# Interface substitutions in an antibody Fv designed against ribosomal protein uL18

The binder, an antibody Fv, covered an aromatic face of the β-sheet of large ribosomal subunit protein uL18 from the Patescibacteria group, together with adjoining loops and a basic patch at the start of a helix. All structures and changes in binding described here came from computation, not experiment.

Target sequence: MIKVYKSTQQRRQIAVRAKIRKNSTLPRLSVHRSLKFIYAQIIDDKSGNTLAYAFGKDPVEVGQKIAKLSLDAKIKQVVFDRGPYKYHGRIKKLADSARESGLTL

Starting design: VH: QVQLVQSGAEVKKPGSSVKVSCKASGGTFNLYFLHWVRQAPGQGLEWMGIIHIKEGVAYYNQRFKGRVTITADESTSTAYMELSSLRSEDTAVYYCAREGGGITSSGGFGVWGQGTLVTVSS VL: DIVMTQTPLSLSVTPGQPASISCRSSQSLLDSDGDTRLHWYLQKPGQSPQLLIYEVSNRASGVPDRFSGSGSGTDFTLKISRVEAEDVGVYYCMQTNEESATFGQGTKLEIK

A model of the two together, with the target as the first chain:
Amino acid sequence: MIKVYKSTQQRRQIAVRAKIRKNSTLPRLSVHRSLKFIYAQIIDDKSGNTLAYAFGKDPVEVGQKIAKLSLDAKIKQVVFDRGPYKYHGRIKKLADSARESGLTL
Amino acid sequence: QVQLVQSGAEVKKPGSSVKVSCKASGGTFNLYFLHWVRQAPGQGLEWMGIIHIKEGVAYYNQRFKGRVTITADESTSTAYMELSSLRSEDTAVYYCAREGGGITSSGGFGVWGQGTLVTVSS
Amino acid sequence: DIVMTQTPLSLSVTPGQPASISCRSSQSLLDSDGDTRLHWYLQKPGQSPQLLIYEVSNRASGVPDRFSGSGSGTDFTLKISRVEAEDVGVYYCMQTNEESATFGQGTKLEIK
Repeated sequence: MIKVYKSTQQRRQIAVRAKIRKNSTLPRLSVHRSLKFIYAQIIDDKSGNTLAYAFGKDPVEVGQKIAKLSLDAKIKQVVFDRGPYKYHGRIKKLADSARESGLTL
Repeated sequence: QVQLVQSGAEVKKPGSSVKVSCKASGGTFNLYFLHWVRQAPGQGLEWMGIIHIKEGVAYYNQRFKGRVTITADESTSTAYMELSSLRSEDTAVYYCAREGGGITSSGGFGVWGQGTLVTVSS
Repeated sequence: DIVMTQTPLSLSVTPGQPASISCRSSQSLLDSDGDTRLHWYLQKPGQSPQLLIYEVSNRASGVPDRFSGSGSGTDFTLKISRVEAEDVGVYYCMQTNEESATFGQGTKLEIK
């Protein structure tokens, strides 16, 4: 049986997601990265369904794609969930690009 | 909890190919980065490549260029690693591994398959 | 490619005593996002590797607090404050930069 030890990143992610759940009327823009790749998804927390997602190497392109898909699905505003990542680098570039493409976050 | 279950051990002749499967259960398979890592007997760990399951986009360790192909079938929640032109030096345990086991281990491989022994011999 | 060099390659430790494993990278592991993606694994005999520490110092789920990681730039350390019999196995550091993942050679820990 594995004991659960909370790390600083675990605590940060838990706190961010707890805040998001309090605002349950908006979908969540969740982002993740690995190596040179980044992906984003729009999640309906009530159903747990992914409403849109985008993937690529260029955070600007992924931000444009996720914003377009979200707007095409008539979702104009989301809550940004950066997960355990700091708001900088590729994560910030993706978010900035999505805003510039018309998504409110 | 996500689990990765790999296909069984294989014995192959030099010059042939092997295809190892890795089936994910207990989570959202198509939203993951999946890695392949091998370990020759008595040796260390060697990273082979990564795939984004839903997009099917793979990237490889250049040491294996031209011999390794990583693919996925989203409908069966299964990833595959195929190694061609096998040599005796390719005898190893082959692991699949997922980043972010649970919610937090970003960049670390938090969930590992049980390993698949591939033996290449005449 | 980034080369990861572990020292020592082998340790023999009396139960209850501390252990320290060093991992050195051929270049800085501070990435373009401002993160340091250096991880530690334990492979117990006959088992798959298991994640101990991710991003230098964060303990993975289920890892006892006697394990700690530290370091920056090119120099990293895994410490076990009091070695127990269950800690036997091979320890690996690993980096995941934007281009690749690379493991150290491994450090075998045995009990005296």

Residues were numbered sequentially along each chain, without an antibody scheme. Initially, heavy-chain CDR-H1 and CDR-H2 lay over target F37, Y39, Y53 and F55, and heavy-chain E99 in CDR-H3 hydrogen-bonded to target S34. Light-chain D33 and D35 in CDR-L1 formed salt bridges in the basic patch of target R33 and R90. Each variant was made from, and compared with, the best design so far, termed the baseline.

## Heavy-chain K54V+V57M

With heavy-chain K54V+V57M, the variant scored about level with the baseline and was not kept. In CDR-H2, valine gave up the lysine's packing against target Y53, while methionine lay against target Y53 and F55 instead of F37 and F55. The shifted pose apparently exchanged contacts without net benefit.

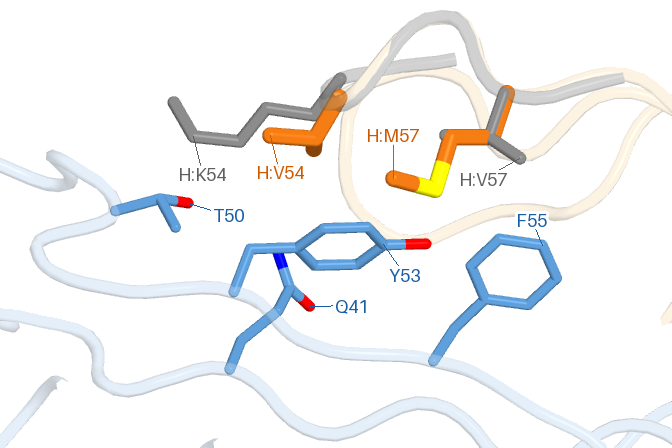
Heavy-chain K54V+V57M near target Y53 and F55, with the old binder overlaid on the new pose, old side chains gray, new ones orange and target residues blue. Throughout, dashed lines are the polar contacts of just the one model drawn; the description keeps to bonds found in a majority of the models.

## Heavy-chain H35N+T104Y and light-chain N97L+E99W

Heavy-chain H35N+T104Y with light-chain N97L+E99W was less likely to bind, by the model. Light-chain E99 had formed a salt bridge with target K36, which tryptophan cannot do, and the other three residues had made only marginal contact. The variant could not be placed reliably, so the cause remained uncertain.

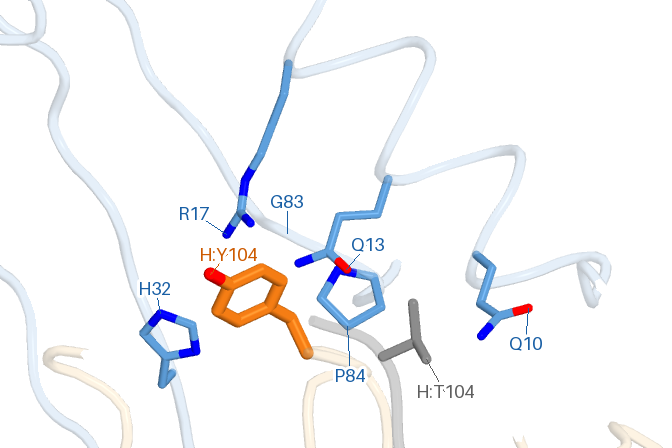
Heavy-chain T104Y near target Q10, Q13 and P84, with the variant overlaid on the earlier pose.

## Heavy-chain L31F+H52F

Heavy-chain L31F+H52F scored far above the baseline and replaced it. Heavy-chain F31 in CDR-H1 kept the leucine's backbone hydrogen bond and packing with target Y39, and also reached target Q41, T50 and Y53. Heavy-chain F52 rested on target F55, where histidine had met both Y39 and F55. Broader aromatic coverage of the sheet plausibly helped, although neither substitution was tested alone.

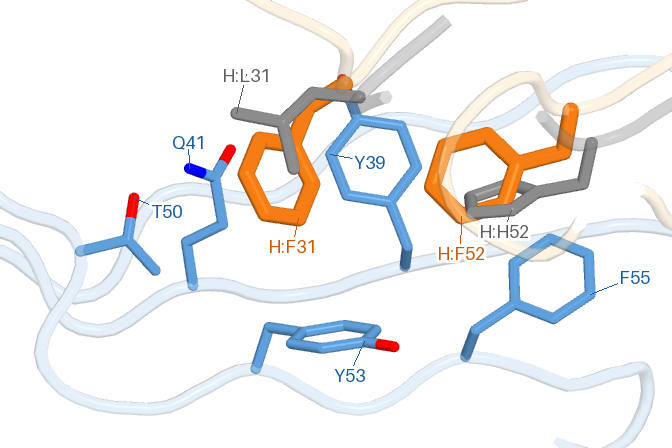
Heavy-chain L31F+H52F with target Y39, Q41, T50, Y53 and F55.

## Heavy-chain F33E+F52L and light-chain R37G+S61A

The model made binding far less likely for heavy-chain F33E+F52L with light-chain R37G+S61A. Heavy-chain E33 hydrogen-bonded to target S34 and Y39 in place of the ring's packing, and heavy-chain L52 met target F37 instead of F55. The pose moved, and heavy-chain F31 lost its hold on target Y39. Light-chain R37G removed a positive charge near target R33 and R90, evidently without compensating, while light-chain A61 stayed peripheral.

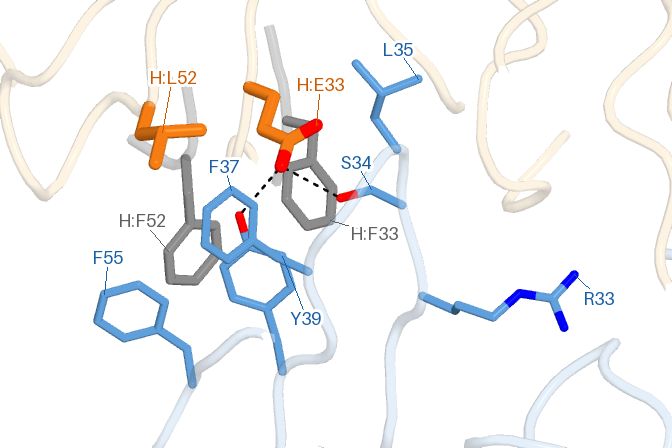
Heavy-chain F33E+F52L with target S34, F37, Y39 and F55.

## Heavy-chain F29T+H35Y+E99Q and light-chain R37Q

Combining heavy-chain F29T+H35Y+E99Q with light-chain R37Q gave a variant that scored below the baseline. The hydrogen bond to target S34 passed from heavy-chain E99 to heavy-chain Y35, heavy-chain T29 bonded to the backbone of target G48, and light-chain Q37 removed a like charge near target R33. These gains may have been outweighed by heavy-chain F31 losing target Y39 and Q41.

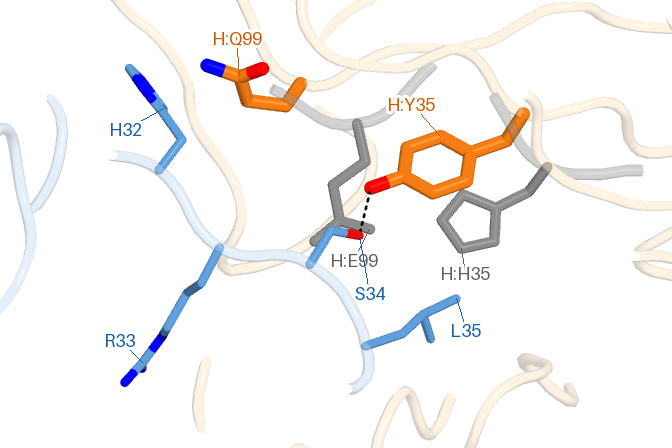
Heavy-chain H35Y+E99Q beside target H32, R33, S34 and L35.

## Heavy-chain F33L and light-chain E98R

Heavy-chain F33L with light-chain E98R scored below the baseline. The smaller leucine retained packing with target Y39 but not R33 or S34, and heavy-chain F31 lost its bond to target Y39. Light-chain R98 preserved the backbone hydrogen bond with target K36 but brought positive charge near target R90. Either reduced packing or repulsion could have contributed.

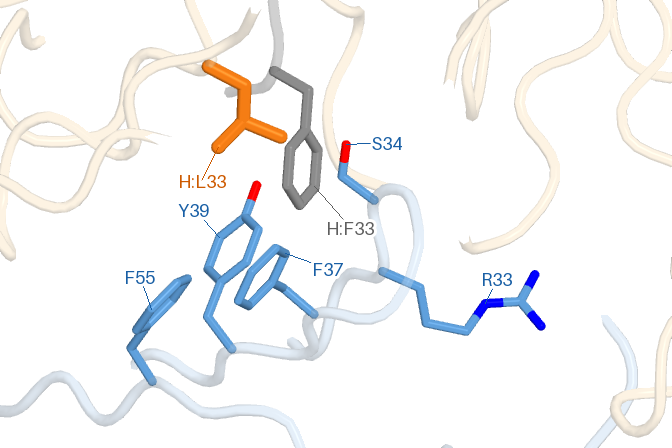
Heavy-chain F33L among target R33, S34, F37, Y39 and F55.

## Heavy-chain T104Y and light-chain D35Y

By the model, heavy-chain T104Y with light-chain D35Y was about as likely to bind as the baseline, which was retained. Unlike the threonine, heavy-chain Y104 packed broadly, against target Q9, Q13, R17 and G83 through Y85, and hydrogen-bonded to target D81. Light-chain Y35 packed against target R33 and Y85 but forfeited the aspartate's salt bridge, which may have offset the added contact.

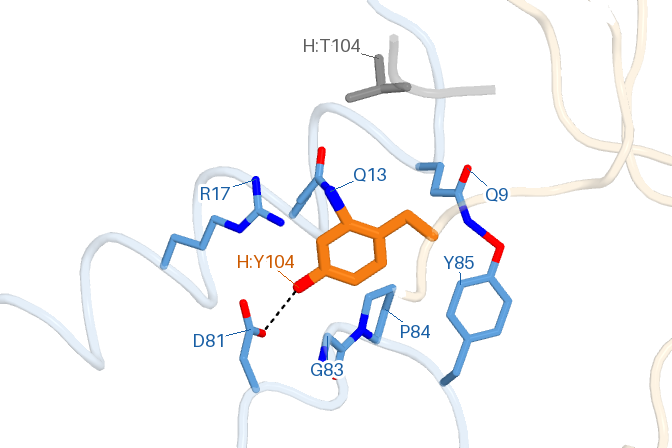
Heavy-chain T104Y with target Q9, Q13, R17, D81 and Y85, the old binder overlaid on the new pose.

## Heavy-chain F52L+E55S+E99T and light-chain G34H

The variant carrying heavy-chain F52L+E55S+E99T and light-chain G34H scored far below the baseline. Heavy-chain L52 still met target F55, but heavy-chain S55 and T99, probably too short, lost the glutamates' hydrogen bonds to target Y53 and S34, respectively. Light-chain H34 found no lasting contact. The binder shifted, and heavy-chain F31 disengaged from target Y39 and Q41.

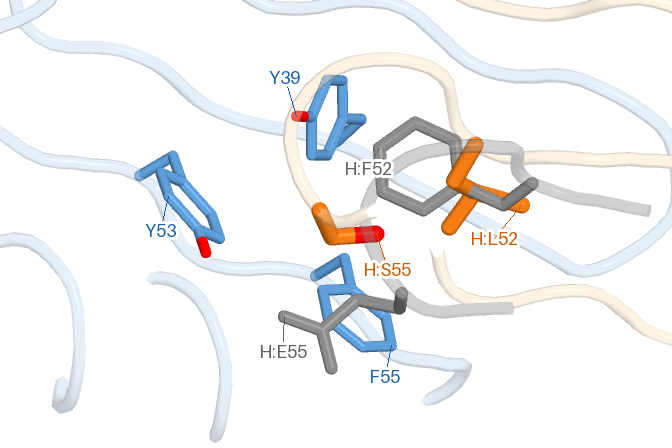
Heavy-chain F52L+E55S with target Y39, Y53 and F55.

## Heavy-chain Y32N+S106T

Heavy-chain Y32N+S106T left the Fv less likely to bind, by the model. Asparagine, like the tyrosine, only grazed target Y39, while threonine lost the serine's packing against target P84 and Y85. Heavy-chain F31 also lost its backbone hydrogen bond, suggesting that the neighbouring tyrosine may have supported CDR-H1.

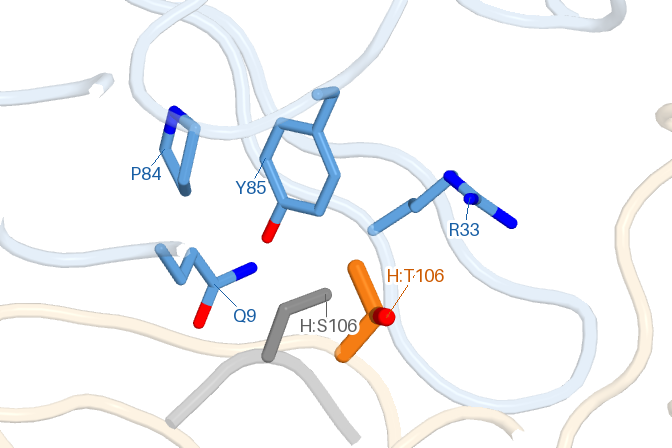
Heavy-chain S106T near target Q9, R33, P84 and Y85.

## Heavy-chain A58P+G101T+I103R and light-chain N97T

Heavy-chain A58P+G101T+I103R with light-chain N97T scored above the baseline, and all four substitutions were carried forward. Heavy-chain T101 packed against target H32, which glycine had not engaged, while the other three made little or no contact. In the shifted pose, light-chain D31 gained a salt bridge with target R33 and light-chain G34 a backbone hydrogen bond to target K86, so the benefit may have been partly indirect.

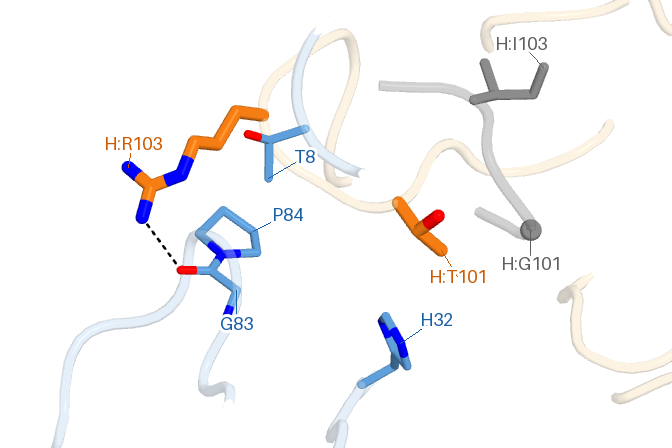
Heavy-chain G101T+I103R near target H32, G83 and P84, the old binder overlaid on the new pose.

## Heavy-chain T104G and light-chain T96L

With heavy-chain T104G and light-chain T96L, the Fv was far less likely to bind, by the model. The leucine packed against target L35, which threonine had only brushed, but heavy-chain F33 lost target F37 and F55, and heavy-chain F31 lost its bond to target Y39. Heavy-chain position 104 had no stable contact in either form. Added bulk or a looser CDR-H3 may have unsettled the interface.

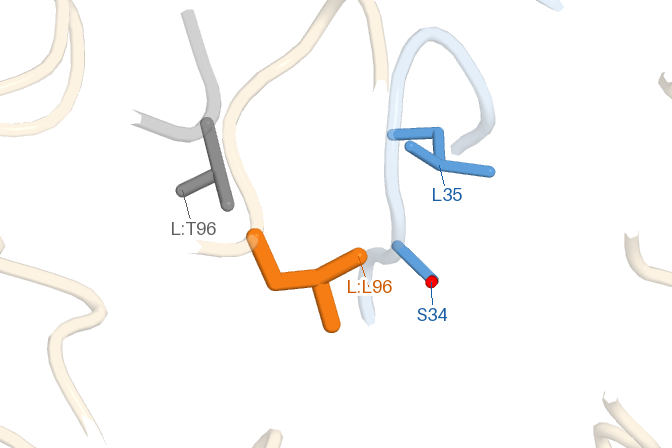
Light-chain T96L beside target S34 and L35.

## Heavy-chain F33W+R103T

Heavy-chain F33W+R103T scored below the baseline. Phenylalanine had spanned target S34, F37, Y39 and F55, whereas tryptophan met only target R33 and S34. The pose changed and heavy-chain F31 lost target Y39, consistent with a ring too large for the site. Neither residue at heavy-chain position 103 held a steady contact.

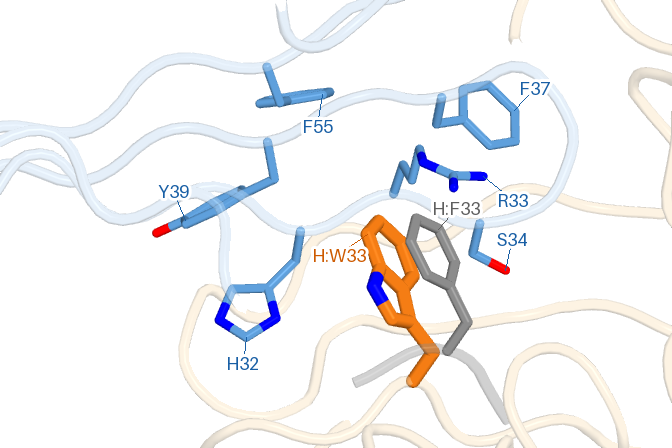
Heavy-chain F33W among target R33, S34, F37, Y39 and F55.

## Heavy-chain T101L+G102Y

The modelled likelihood of binding was essentially unchanged by heavy-chain T101L+G102Y, which was not adopted. Leucine preserved the threonine's contact with target H32, tyrosine added packing against target R82, G83 and Y85, and heavy-chain R103 paired with target D81. Contacts lost at target P84 and K86 may have cancelled these gains.

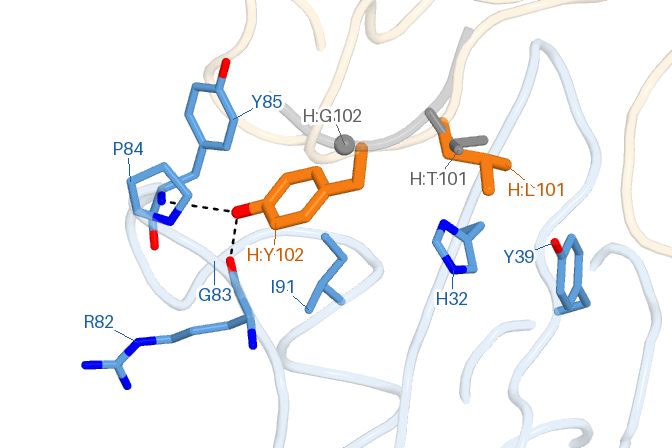
Heavy-chain T101L+G102Y with target H32, R82, G83 and Y85.

## Heavy-chain P58F+E99N

After heavy-chain P58F+E99N, the design scored far below the baseline. The shorter, neutral asparagine lost the hydrogen bond to target S34, and phenylalanine made no stable contact where proline had grazed target F37. As the binder moved, heavy-chain Y32 took over target Y39 and Q41 from heavy-chain F31, apparently a poor exchange.

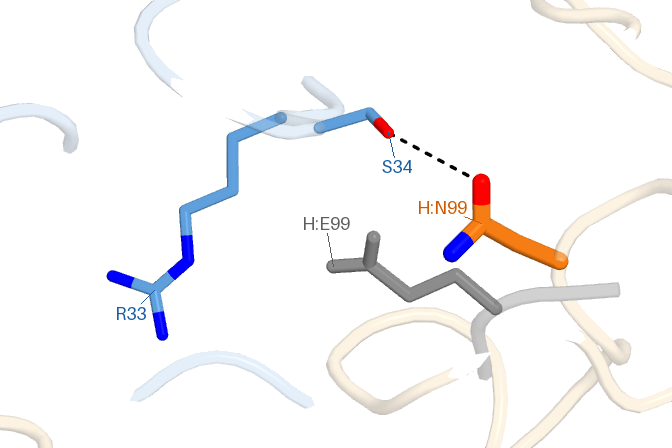
Heavy-chain E99N beside target R33 and S34.

## Heavy-chain F31N+T101G

The model rated heavy-chain F31N+T101G less likely to bind. Asparagine offered a hydrogen bond to target Q41 in place of phenylalanine's broad packing and backbone bond, while glycine gave up target H32. The pose shifted, and heavy-chain F33 and F52 both lost target F55. New light-chain salt bridges to target K36 and K57 seemingly could not make up for the lost packing.

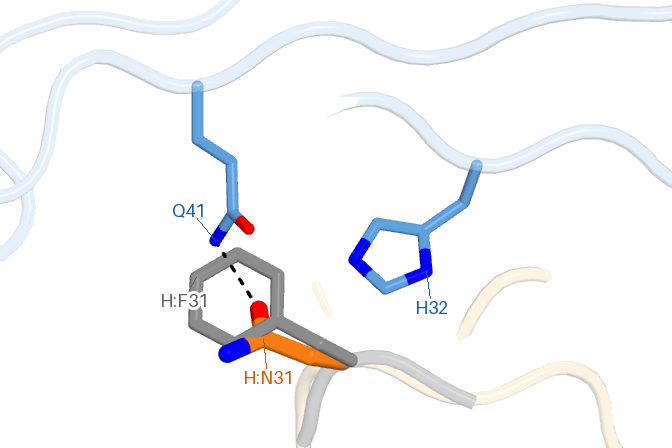
Heavy-chain F31N near target H32 and Q41, the old binder overlaid on the new pose.

## Heavy-chain F29S and light-chain S100T

Heavy-chain F29S with light-chain S100T scored above the baseline and was kept. Heavy-chain position 29 had no persistent contact before or after, and light-chain position 100 still only brushed target L35. Heavy-chain I50 gained packing against target F37, but the contacts did not otherwise explain the result.

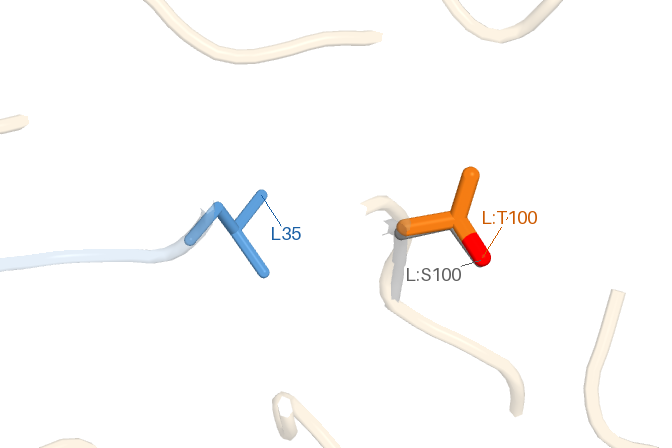
Light-chain S100T beside target L35.

## Final design and target preferences

The best design carried heavy-chain F29S+L31F+H52F+A58P+G101T+I103R and light-chain N97T+S100T. By the model, it was far more likely to bind than the starting design, and its interface was predicted with confidence.

Final design: VH: QVQLVQSGAEVKKPGSSVKVSCKASGGTSNFYFLHWVRQAPGQGLEWMGIIFIKEGVPYYNQRFKGRVTITADESTSTAYMELSSLRSEDTAVYYCAREGTGRTSSGGFGVWGQGTLVTVSS VL: DIVMTQTPLSLSVTPGQPASISCRSSQSLLDSDGDTRLHWYLQKPGQSPQLLIYEVSNRASGVPDRFSGSGSGTDFTLKISRVEAEDVGVYYCMQTTEETATFGQGTKLEIK

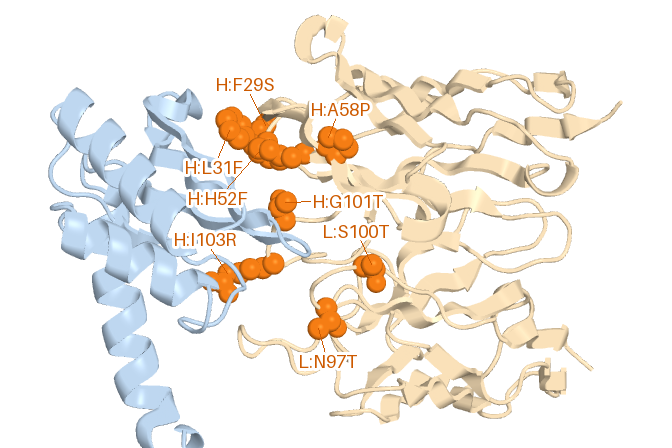
The whole final complex, with the target pale blue, the binder pale orange and side chains that differ from the start as orange spheres.

The predictions favored aromatic packing on the target's sheet, with phenylalanines at heavy-chain positions 31, 33 and 52 covering target F37, Y39, Y53 and F55. Once heavy-chain F31 was introduced, every variant that scored below the baseline lacked that position's backbone hydrogen bond to target Y39. Around this core, the favored design used heavy-chain E55 and E99 to hydrogen-bond to target Y53 and S34, and hydrophobic heavy-chain W47 and I50 to cover target L35. Acidic light-chain D31, D33 and D35 complemented the basic patch of target R33, K86 and R90.

Because substitutions were always combined, individual preferences remained inferences. The predictions disfavored variants with glutamate, leucine or tryptophan at heavy-chain position 33, neutral replacements for heavy-chain E99, asparagine at heavy-chain position 31, or leucine at heavy-chain position 52 or light-chain position 96. Extra CDR-H3 tyrosine contacts brought no net predicted gain when other contacts were lost. Overall, the model favored keeping the aromatic core seated with its polar partners intact.